# Replacing residues in a minibinder against a nucleotidyltransferase domain protein

The target is a polymerase beta nucleotidyltransferase domain-containing protein from unclassified Nitrospinota.

Target sequence: MDDIITYKLTESEKDKIISIIKSELEGREDIVFAYIYGSLVDPEMTFYRDIDIGIYAADMEKAKEWNYDIRIGIDIEKILRSEGFGIPVDIRVINISDVLYVHKVIQGRLLFTKDEDLWADFVVDVSMRYNDIAPVFNHYFNEAHLEK

Starting binder sequence: DDDDDDDDDEERRAEAEKIAAVIIVLARLAINLAKALEHYKRKGSDPKKIEQVEQQLQNIIQQIAQLLDEFIELLQ

Backbone model:
């Protein structure tokens, strides 16, 4: 335990952390919608290493900057520390991310969206594209072996 | 104590776990499509778009049902 940093969080503390993150990200003009995913949204977990956040940026050119998501993570971590939470925050832009990765993000919890049409179209597009290429589906449902 | 029969049981459990993982992925896809569909219906979006998403949702539900049958067979 001493060599591995984990954070024990009650349900009340998780709710507070999620509320803070939602409020901070929603207040930014450069973010259209955001997801929290990973271990924090797992109802069976009580020990965590970090908080995983996916954001859809309003500006594609800004989204490509190497430190864009890092700076947002630092801002969020600062606010969480002021509230007594030292847990790291991993921010990732999902506009241009791999569909295999983004599929995991949208399985999480939507924190907010400022554009419900854009959000819904994104979710449908990612879900259908993932369904077309997922290796797990190829194992059970794909008839591609007709050419064996 | 353990012998070759325990290894076979582990292989069946591993295969059942793979099927369960696929079911979970499909269920999450279905939930995502259902949320988007609810939005499109509330807004009164293009009926062809709504029908397309509804068809994909039904296809996923049928896939889940088939996998559940396979999962149950492995546990017998």
């Amino acid at each position: 335990m001493d060599d591995i940093i984990t954070y024990k969080l009650t349900e009340s503390e998780k709710d507070k952390i999620i509320s803070i993150i939602k409020s901070e990200l929603e207040g930014r003009e450069d973010i259209v919608f955001a997801y929290i995913y990973g271990s924090l949204v797992d109802p069976e977990m009580t020990f965590y290493r970090d908080i995983d956040i996916g954001i859809y940026a309003a500006d594609m050119e800004k989204a490509k900057e190497w430190n864009y998501d890092i700076r947002i993570g630092i801002d969020i971590e600062k606010i969480l520390r002021s509230e007594g939470f030292g847990i790291p925050v991993d921010i990732r832009v999902i506009n241009i991310s791999d569909v295999l990765y983004v599929h995991k993000v949208i399985q999480g919890r939507l924190l907010f969206t400022k554009d419900e049409d854009l959000w819904a179209d994104f979710v449908v597009d990612v879900s259908m594209r993932y369904n077309d290429i997922a290796p797990v589906f190829n194992h059970y449902f794909n008839e591609a072996h007709l050419e064996k | 104590d353990d012998d070759d029969d325990d290894d076979d049981d582990e292989e069946r459990r591993a295969e059942a776990e793979k099927i369960a993982a696929v079911i979970i992925v499909l269920a999450r896809l279905a939930i995502n499509l259902a949320k988007a569909l609810e939005h499109y219906k509330r807004k009164g979006s293009d009926p062809k778009k709504i029908e397309q998403v509804e068809q994909q949702l039904q296809n996923i539900i049928q896939q889940i049902a088939q996998l559940l049958d396979e999962f149950i067979e492995l546990l017998q």

All structures and outcomes described here are computed predictions, not laboratory measurements.

## Trial 1: R28T, N32W and Q56W

On the binder's first helix, R28T replaces an arginine that hydrogen-bonds to target Q107, and N32W an asparagine resting against target V123. On the second helix, Q56W replaces a glutamine touching target M128.

The result is a predicted loss, so the starting sequence remains the working design. No reliable bound arrangement emerges. The bulky tryptophans may crowd the interface, but their effect cannot be separated from removal of the arginine.

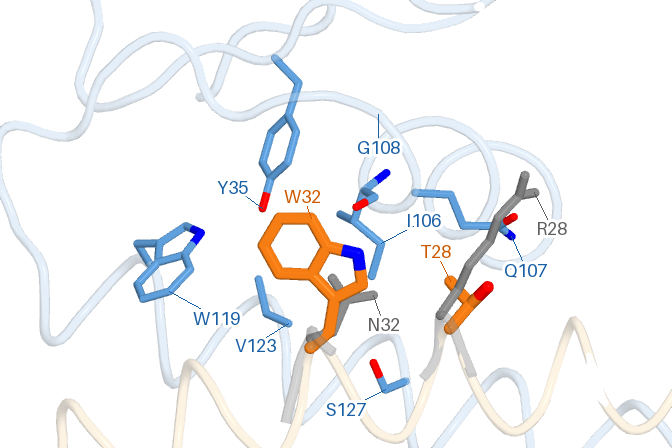
N32W and R28T near target I106, Q107 and V123, with old side chains in gray, new ones in orange and target residues in blue. Dashes in these pictures mark polar contacts in a single prediction; the discussion ignores those that don't recur across predictions.

## Trial 2: V25T

V25T puts a hydroxyl on a first-helix side chain that lies against target F137. The prediction is essentially unchanged, and valine stays. The threonine touches F137 and also target Y130, and its similar branched shape probably lets it stand in for valine.

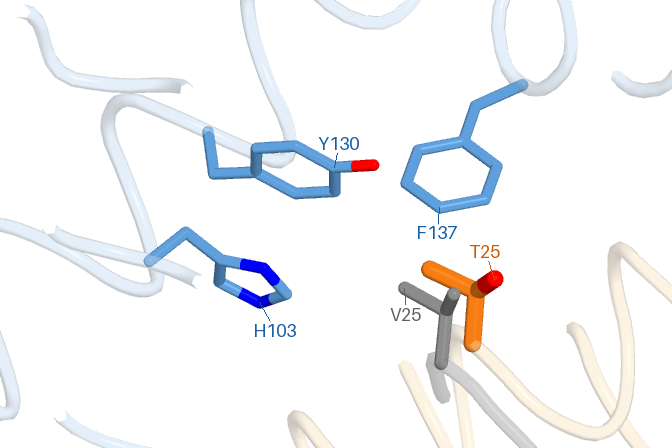
V25T beside target H103, Y130 and F137.

## Trial 3: E15D, L26V and Q63H

E15D shortens a side chain that hydrogen-bonds to target Y140, and L26V trims one touching target F137 and F141. Q63H alters a second-helix contact with F141.

Together they bring a predicted loss and are discarded. The binder cannot be placed with confidence, so there are no new contacts to show which replacement is responsible.

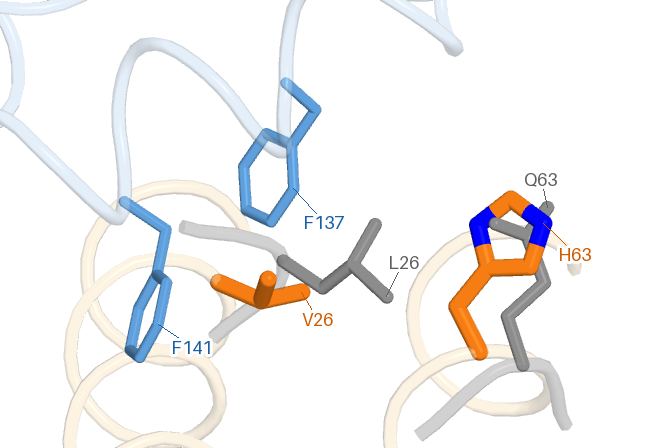
L26V and Q63H with target F137 and F141.

## Trial 4: Y40V

Binder Y40, late in the first helix, lies against target A120 and V124 and hydrogen-bonds to D121 and the nearby backbone. Y40V proves neutral, and the working design keeps tyrosine.

Valine preserves the nonpolar contacts without the hydrogen bonds. The binder also shifts: its I24 meets target P43 and its R28 bonds to the backbone of target V41, while its I19 and V22 leave target Y140. These changes may offset one another.

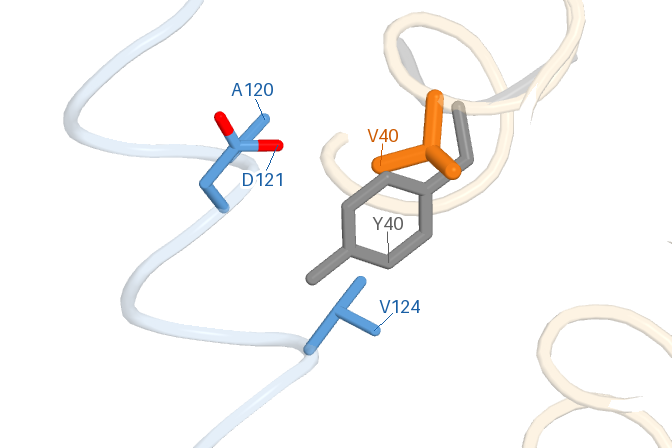
Y40V near target A120, D121 and V124, with the old binder overlaid on the new pose.

## Trial 5: E15D

E15D, now alone, shortens the glutamate that bonds to target Y140. It makes little predicted difference and is not kept. Aspartate only grazes target H145 and L146, and binder V22 and V25 lose contact with target F137. The original hydrogen bond appears dispensable, and E15D by itself does not account for trial 3.

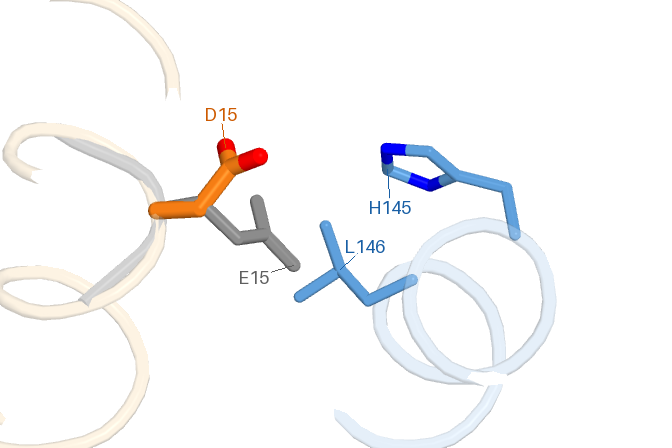
E15D near target H145 and L146, with the old binder overlaid on the new pose.

## Trial 6: L29K, K35E and K43Q

L29K replaces a leucine nestled among target H103, S127, Y130 and F137. Farther along the first helix, K35E reverses a charge beside target W119, and K43Q removes one that just reaches target D117.

A predicted loss follows, with no dependable pose, and the set is dropped. Burying a lysine's charge in the leucine's partly aromatic surroundings is a plausible cause, though this trial does not isolate it.

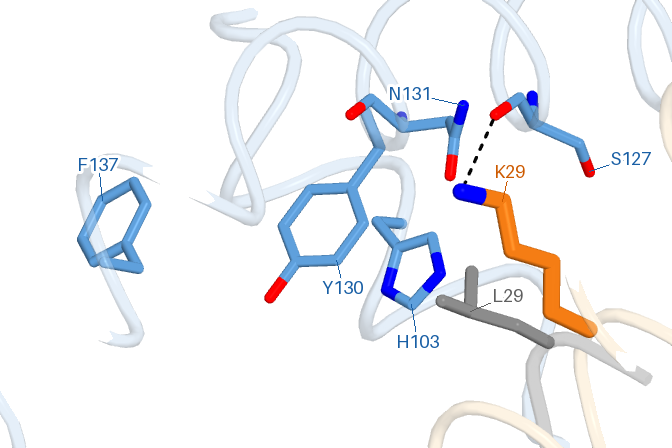
L29K among target H103, S127, Y130 and F137.

## Trial 7: V22L, V25A and R28K

V22L enlarges a side chain touching target V136, F137 and Y140, while V25A shrinks another on F137. R28K exchanges the arginine bonded to target Q107 for lysine.

The outcome is about even, and none is adopted. Lysine touches Q107 without the hydrogen bond, the leucine and alanine hardly reach the target, and binder I19, L26 and Q63 lose contacts with target Y140, F137 and F141, respectively. This aromatic patch may matter less than its hydrophobic character suggests.

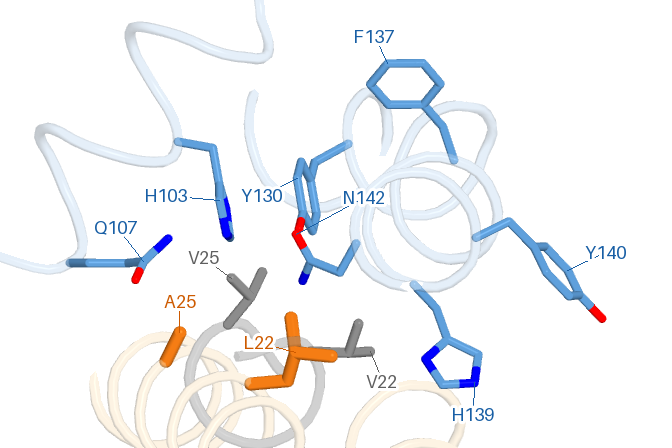
V22L and V25A near target Q107, F137, H139 and Y140.

## Trial 8: N32T

N32T replaces the first-helix asparagine that rests against target V123. This gives a predicted gain, and T32 enters the working design.

Threonine keeps the V123 contact and adds a hydrogen bond to the backbone of target I106. Its compact pairing of a methyl and a hydroxyl probably suits a site where nonpolar surface adjoins exposed backbone. The gain comes even though binder V25 and L26 leave target F137, and binder V22 leaves target Y140.

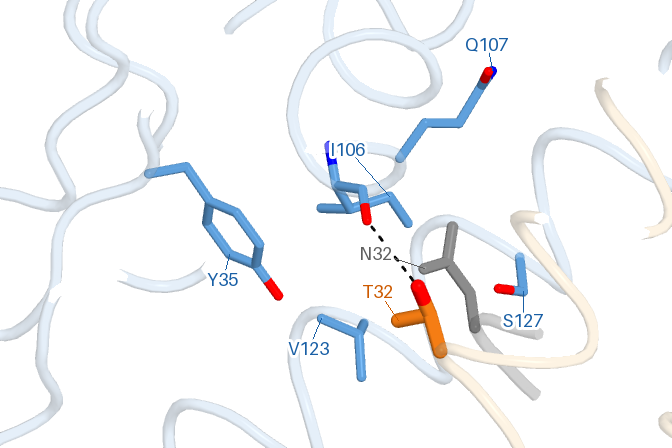
N32T beside target I106, Q107 and V123.

## Trial 9: H39Y

Binder H39, late in the first helix, touches target E116 and hydrogen-bonds to D117. H39Y leaves the prediction about level, so histidine stays. Tyrosine keeps both interactions and lies against target D117 and A120 as well. It seems to do much the same job, with no evident benefit from the added contact.

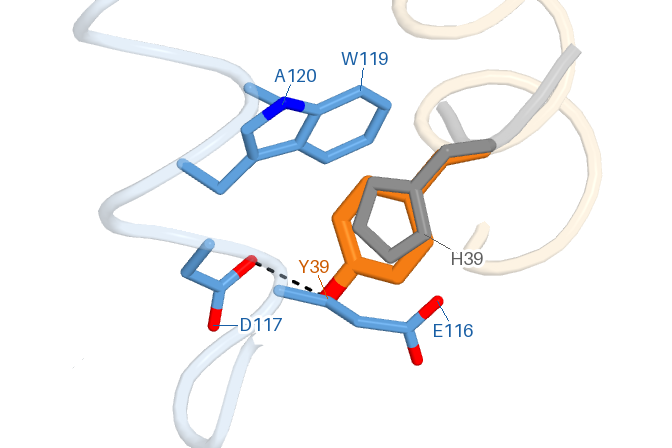
H39Y with target E116, D117, W119 and A120.

## Trial 10: V25A

V25A trims a valine that now sits against target Q107 and Y130. Neither a predicted gain nor a loss results, and the working design is unaltered. Alanine only brushes Q107, while binder A36 meets target W119 and binder Q56 bonds to target S127, perhaps compensating.

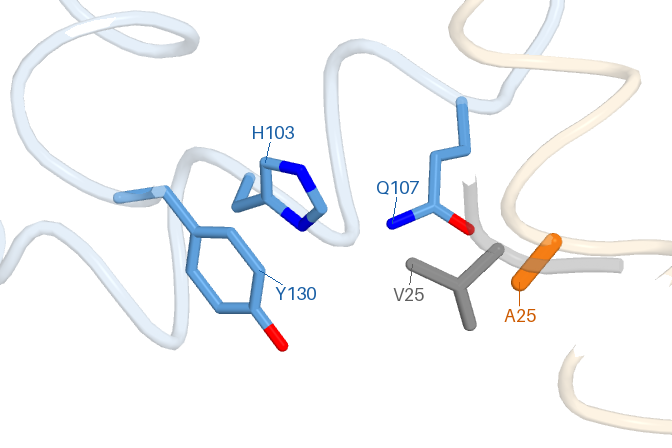
V25A near target H103, Q107 and Y130.

## Trial 11: H39N

H39N substitutes a small amide for the ring that touches target E116 and bonds to D117. The replacement is set aside after a predicted loss. Asparagine makes the same contacts, so they do not explain the result. Since tyrosine is tolerated here, a ring may cover this surface better than an amide.

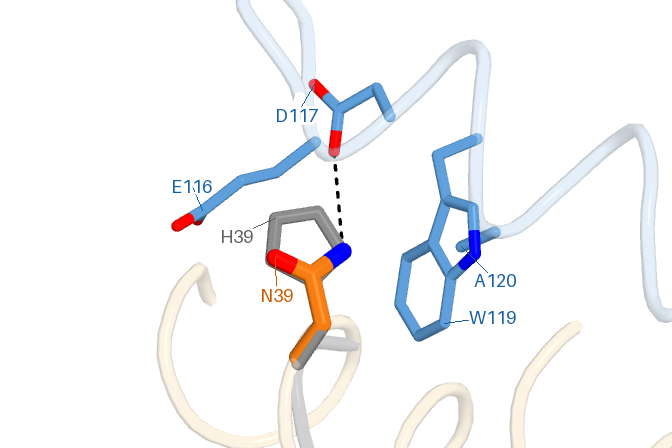
H39N beside target E116, D117 and A120.

## Trial 12: I19L, L26P and K49L

I19L changes a residue that skims target Y140, and L26P one that now lacks a stable target contact. On the second helix, K49L removes a salt bridge to target D121.

The prediction holds roughly steady, and the set is not retained. Binder L19 settles against Y140 and P26 against target V136, while L49 has no lasting partner. Proline usually strains a helix, so the new packing may be masking costs from it and from the missing salt bridge.

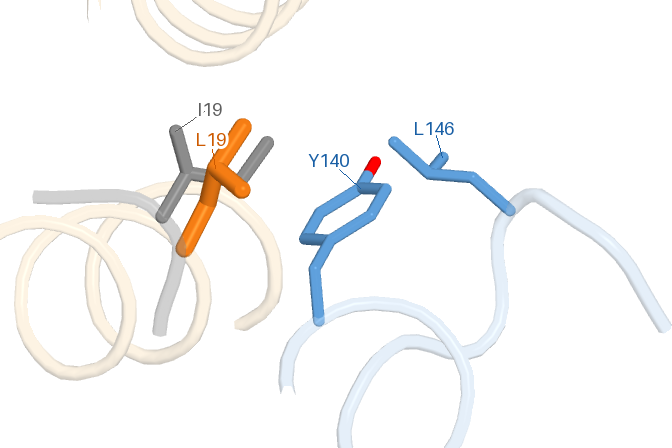
I19L near target Y140 and L146, with the old binder overlaid on the new pose.

## Trial 13: V25A, R28D and H39Y

V25A trims the contact with target Q107 and Y130, R28D reverses a charge beside Q107, and H39Y enlarges the ring at target E116 and D117. The combination yields a predicted loss and is rejected.

The alanine and tyrosine make the contacts they made singly, and aspartate still touches Q107. Because V25A and H39Y are each neutral in this working design, suspicion falls on R28D. A short, acidic side chain may suit the position poorly, although the replacements could also interact.

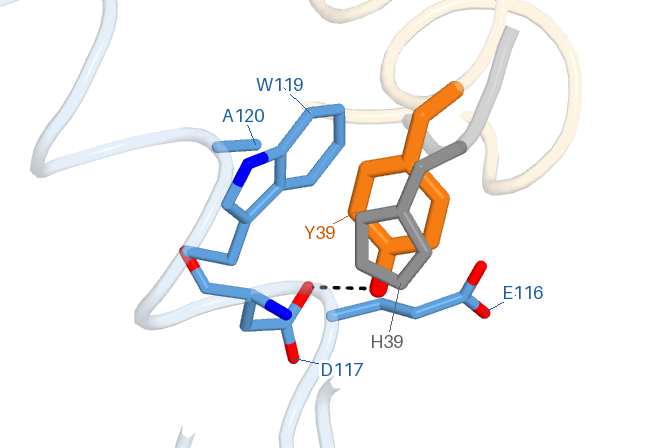
H39Y near target E116, D117, W119 and A120.

## Trial 14: V53A, Q56V and Q63I

These replacements all lie on the second helix. V53A shrinks a residue touching target V124. Q56V replaces a glutamine that lies against target S127 and M128 and bonds to the S127 backbone, and Q63I changes one at the fringe of target N131.

The working design takes all three, with a predicted gain. Each new side chain keeps its predecessor's neighbours, though valine gives up the hydrogen bond. Elsewhere, binder L29 meets target Q107 and binder A36 meets target V123. Smaller residues at 53 and 56 may let the helices seat more closely, but no single replacement can be credited.

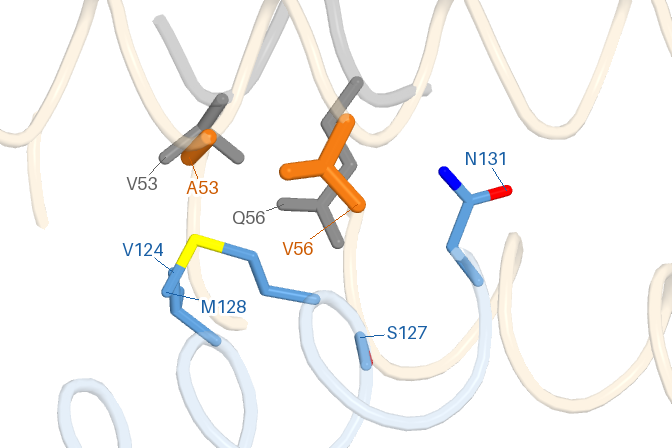
Q56V and V53A with target V124, S127, M128 and N131.

## Trial 15: A36S, H39F and Y40F

A36S adds a hydroxyl against target A120 and V123. H39F removes the side-chain groups that hydrogen-bond to target E116 and D117, and Y40F the hydroxyl that bonds to target D121.

The predicted loss is large, no trustworthy pose remains, and none is kept. Putting a polar group on a nonpolar surface while depriving nearby acids of partners could explain it. Loss of the tyrosine hydroxyl alone seems insufficient, since an earlier design tolerates Y40V.

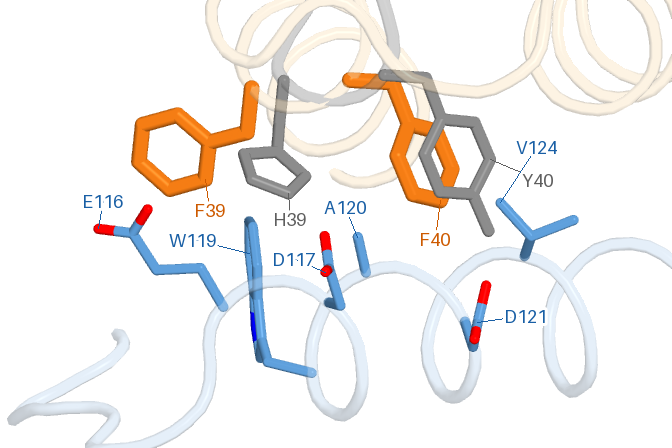
Y40F and H39F near target E116, D117, A120, D121 and V124.

## Trial 16: L26F, A36L and E70I

L26F enlarges a residue now touching target Y130, and A36L enlarges the alanine against target A120 and V123. E70I changes a second-helix residue with no persistent target contact.

This set produces a large predicted loss and is abandoned. The binder's placement becomes uncertain, so any explanation is tentative, but leucine may not fit where alanine lies close to the target helix. Both this trial and the previous one alter A36, though neither does so alone.

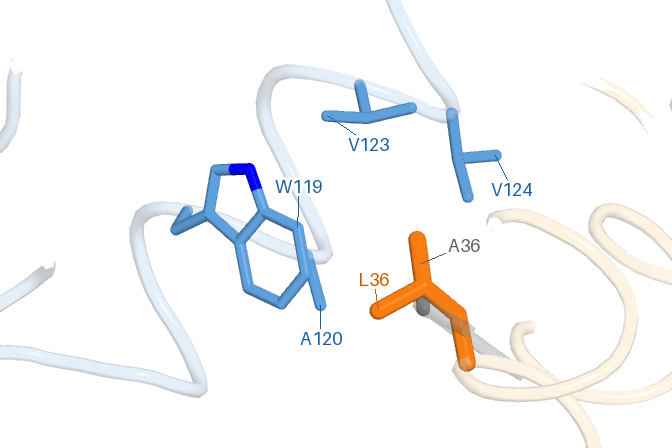
A36L beside target W119, A120, V123 and V124.

## Trial 17: R28K

R28K replaces the arginine lying against target Q107. There is no appreciable predicted change, and arginine remains. Lysine keeps the contact, consistent with either long, positively charged side chain serving here.

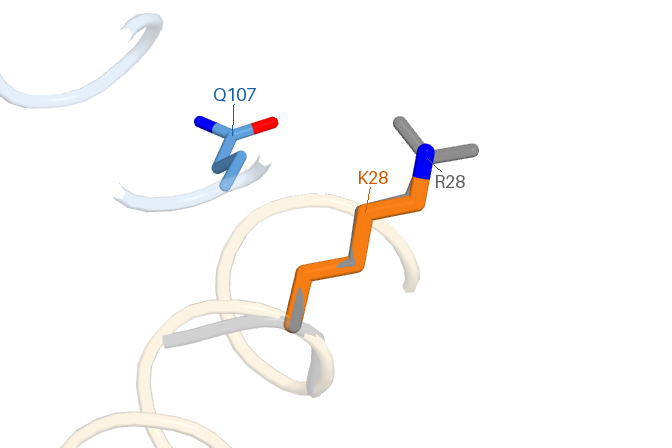
R28K next to target Q107.

## Trial 18: V25A

V25A shortens a valine whose partner in the current working design is target Q107. The outcome is a predicted gain, and alanine is carried forward.

Alanine scarcely reaches Q107, binder L29 loses its contact there, and binder H39 picks up target A120. These contacts offer no clear explanation. The same replacement is neutral in trial 10, so its benefit apparently depends on the second-helix changes adopted since.

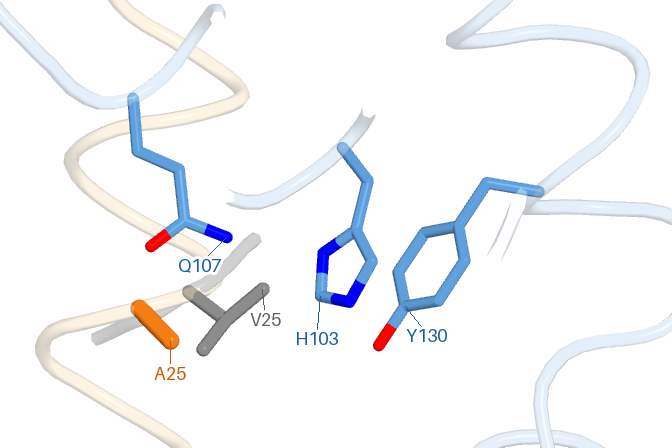
V25A with target H103, Q107 and Y130.

## Trial 19: H39Y, I60S and F71Y

H39Y replaces the histidine that touches target E116 and A120 and bonds to D117. I60S and F71Y introduce hydroxyls at second-helix positions that make no consistent target contact.

A predicted gain brings all three into the working design. Binder Y39 keeps the histidine's interactions and also rests against D117, S60 hydrogen-bonds to target N131, and Y71 still has no regular partner. The binder shifts, bringing its A25, L26 and L29 against target Y130, A134 and H103, respectively, while its A53 leaves target V124. The serine's bond and the new seating may both help, but their shares are unresolved.

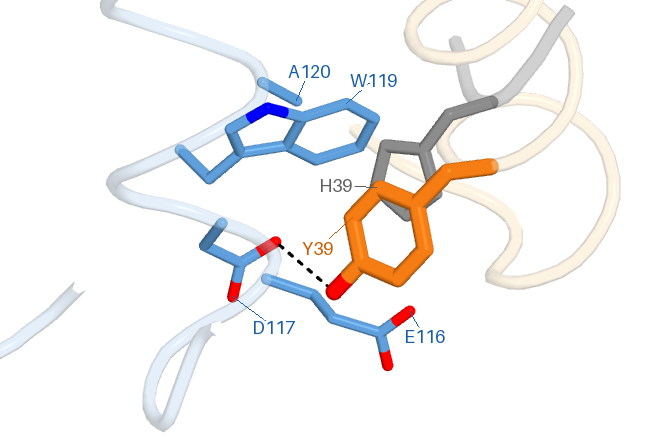
H39Y beside target E116, D117, W119 and A120.

## The resulting design

The best design overall comes from trial 19 and carries V25A, N32T, H39Y, V53A, Q56V, I60S, Q63I and F71Y. It shows a large predicted gain over the start, and its interface is modelled with confidence.

Final binder sequence: DDDDDDDDDEERRAEAEKIAAVIIALARLAITLAKALEYYKRKGSDPKKIEQAEQVLQNSIQIIAQLLDEYIELLQ

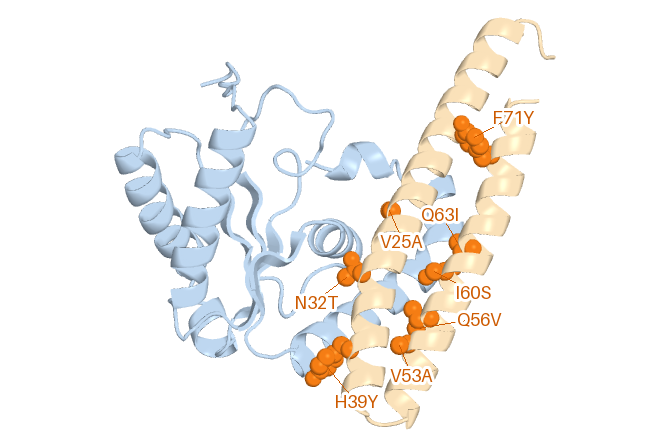
The whole final complex, with the target in pale blue, the binder in pale orange and side chains that differ from the start as orange spheres.

## What this target wants from a binder

The predictions favor a closely fitting, largely nonpolar core on the binder's first helix. Binder L29 lies among target H103, I106, Q107 and Y130, binder L33 meets target V124, and the small binder A36 fits against target W119, A120 and V123. Threonine at 32, which combines packing with a bond to the target backbone, gives a predicted gain on its own. So does alanine at 25, but only after the second helix has changed.

Around this core, the favored design meets the target's acids with hydrogen-bond donors and positive charges: binder Y39 pairs with target D117, binder R42 with target E116, and binder Y40 and K49 with target D121, although the last two appear replaceable. On the second helix, it places a compact V56 against target S127 and M128, a small polar S60 at target N131, and I63 against target N131 and P135. These three arrive in groups, so their individual value is uncertain.

The predictions disfavor asparagine at binder position 39. Less directly, combined replacements caution against bulk at 32, 36 and 56, a charge at 29, an acid at 28, and serine at 36 together with phenylalanines at 39 and 40. They give little reason to preserve contacts with target F137, Y140 and F141, which the final interface does without.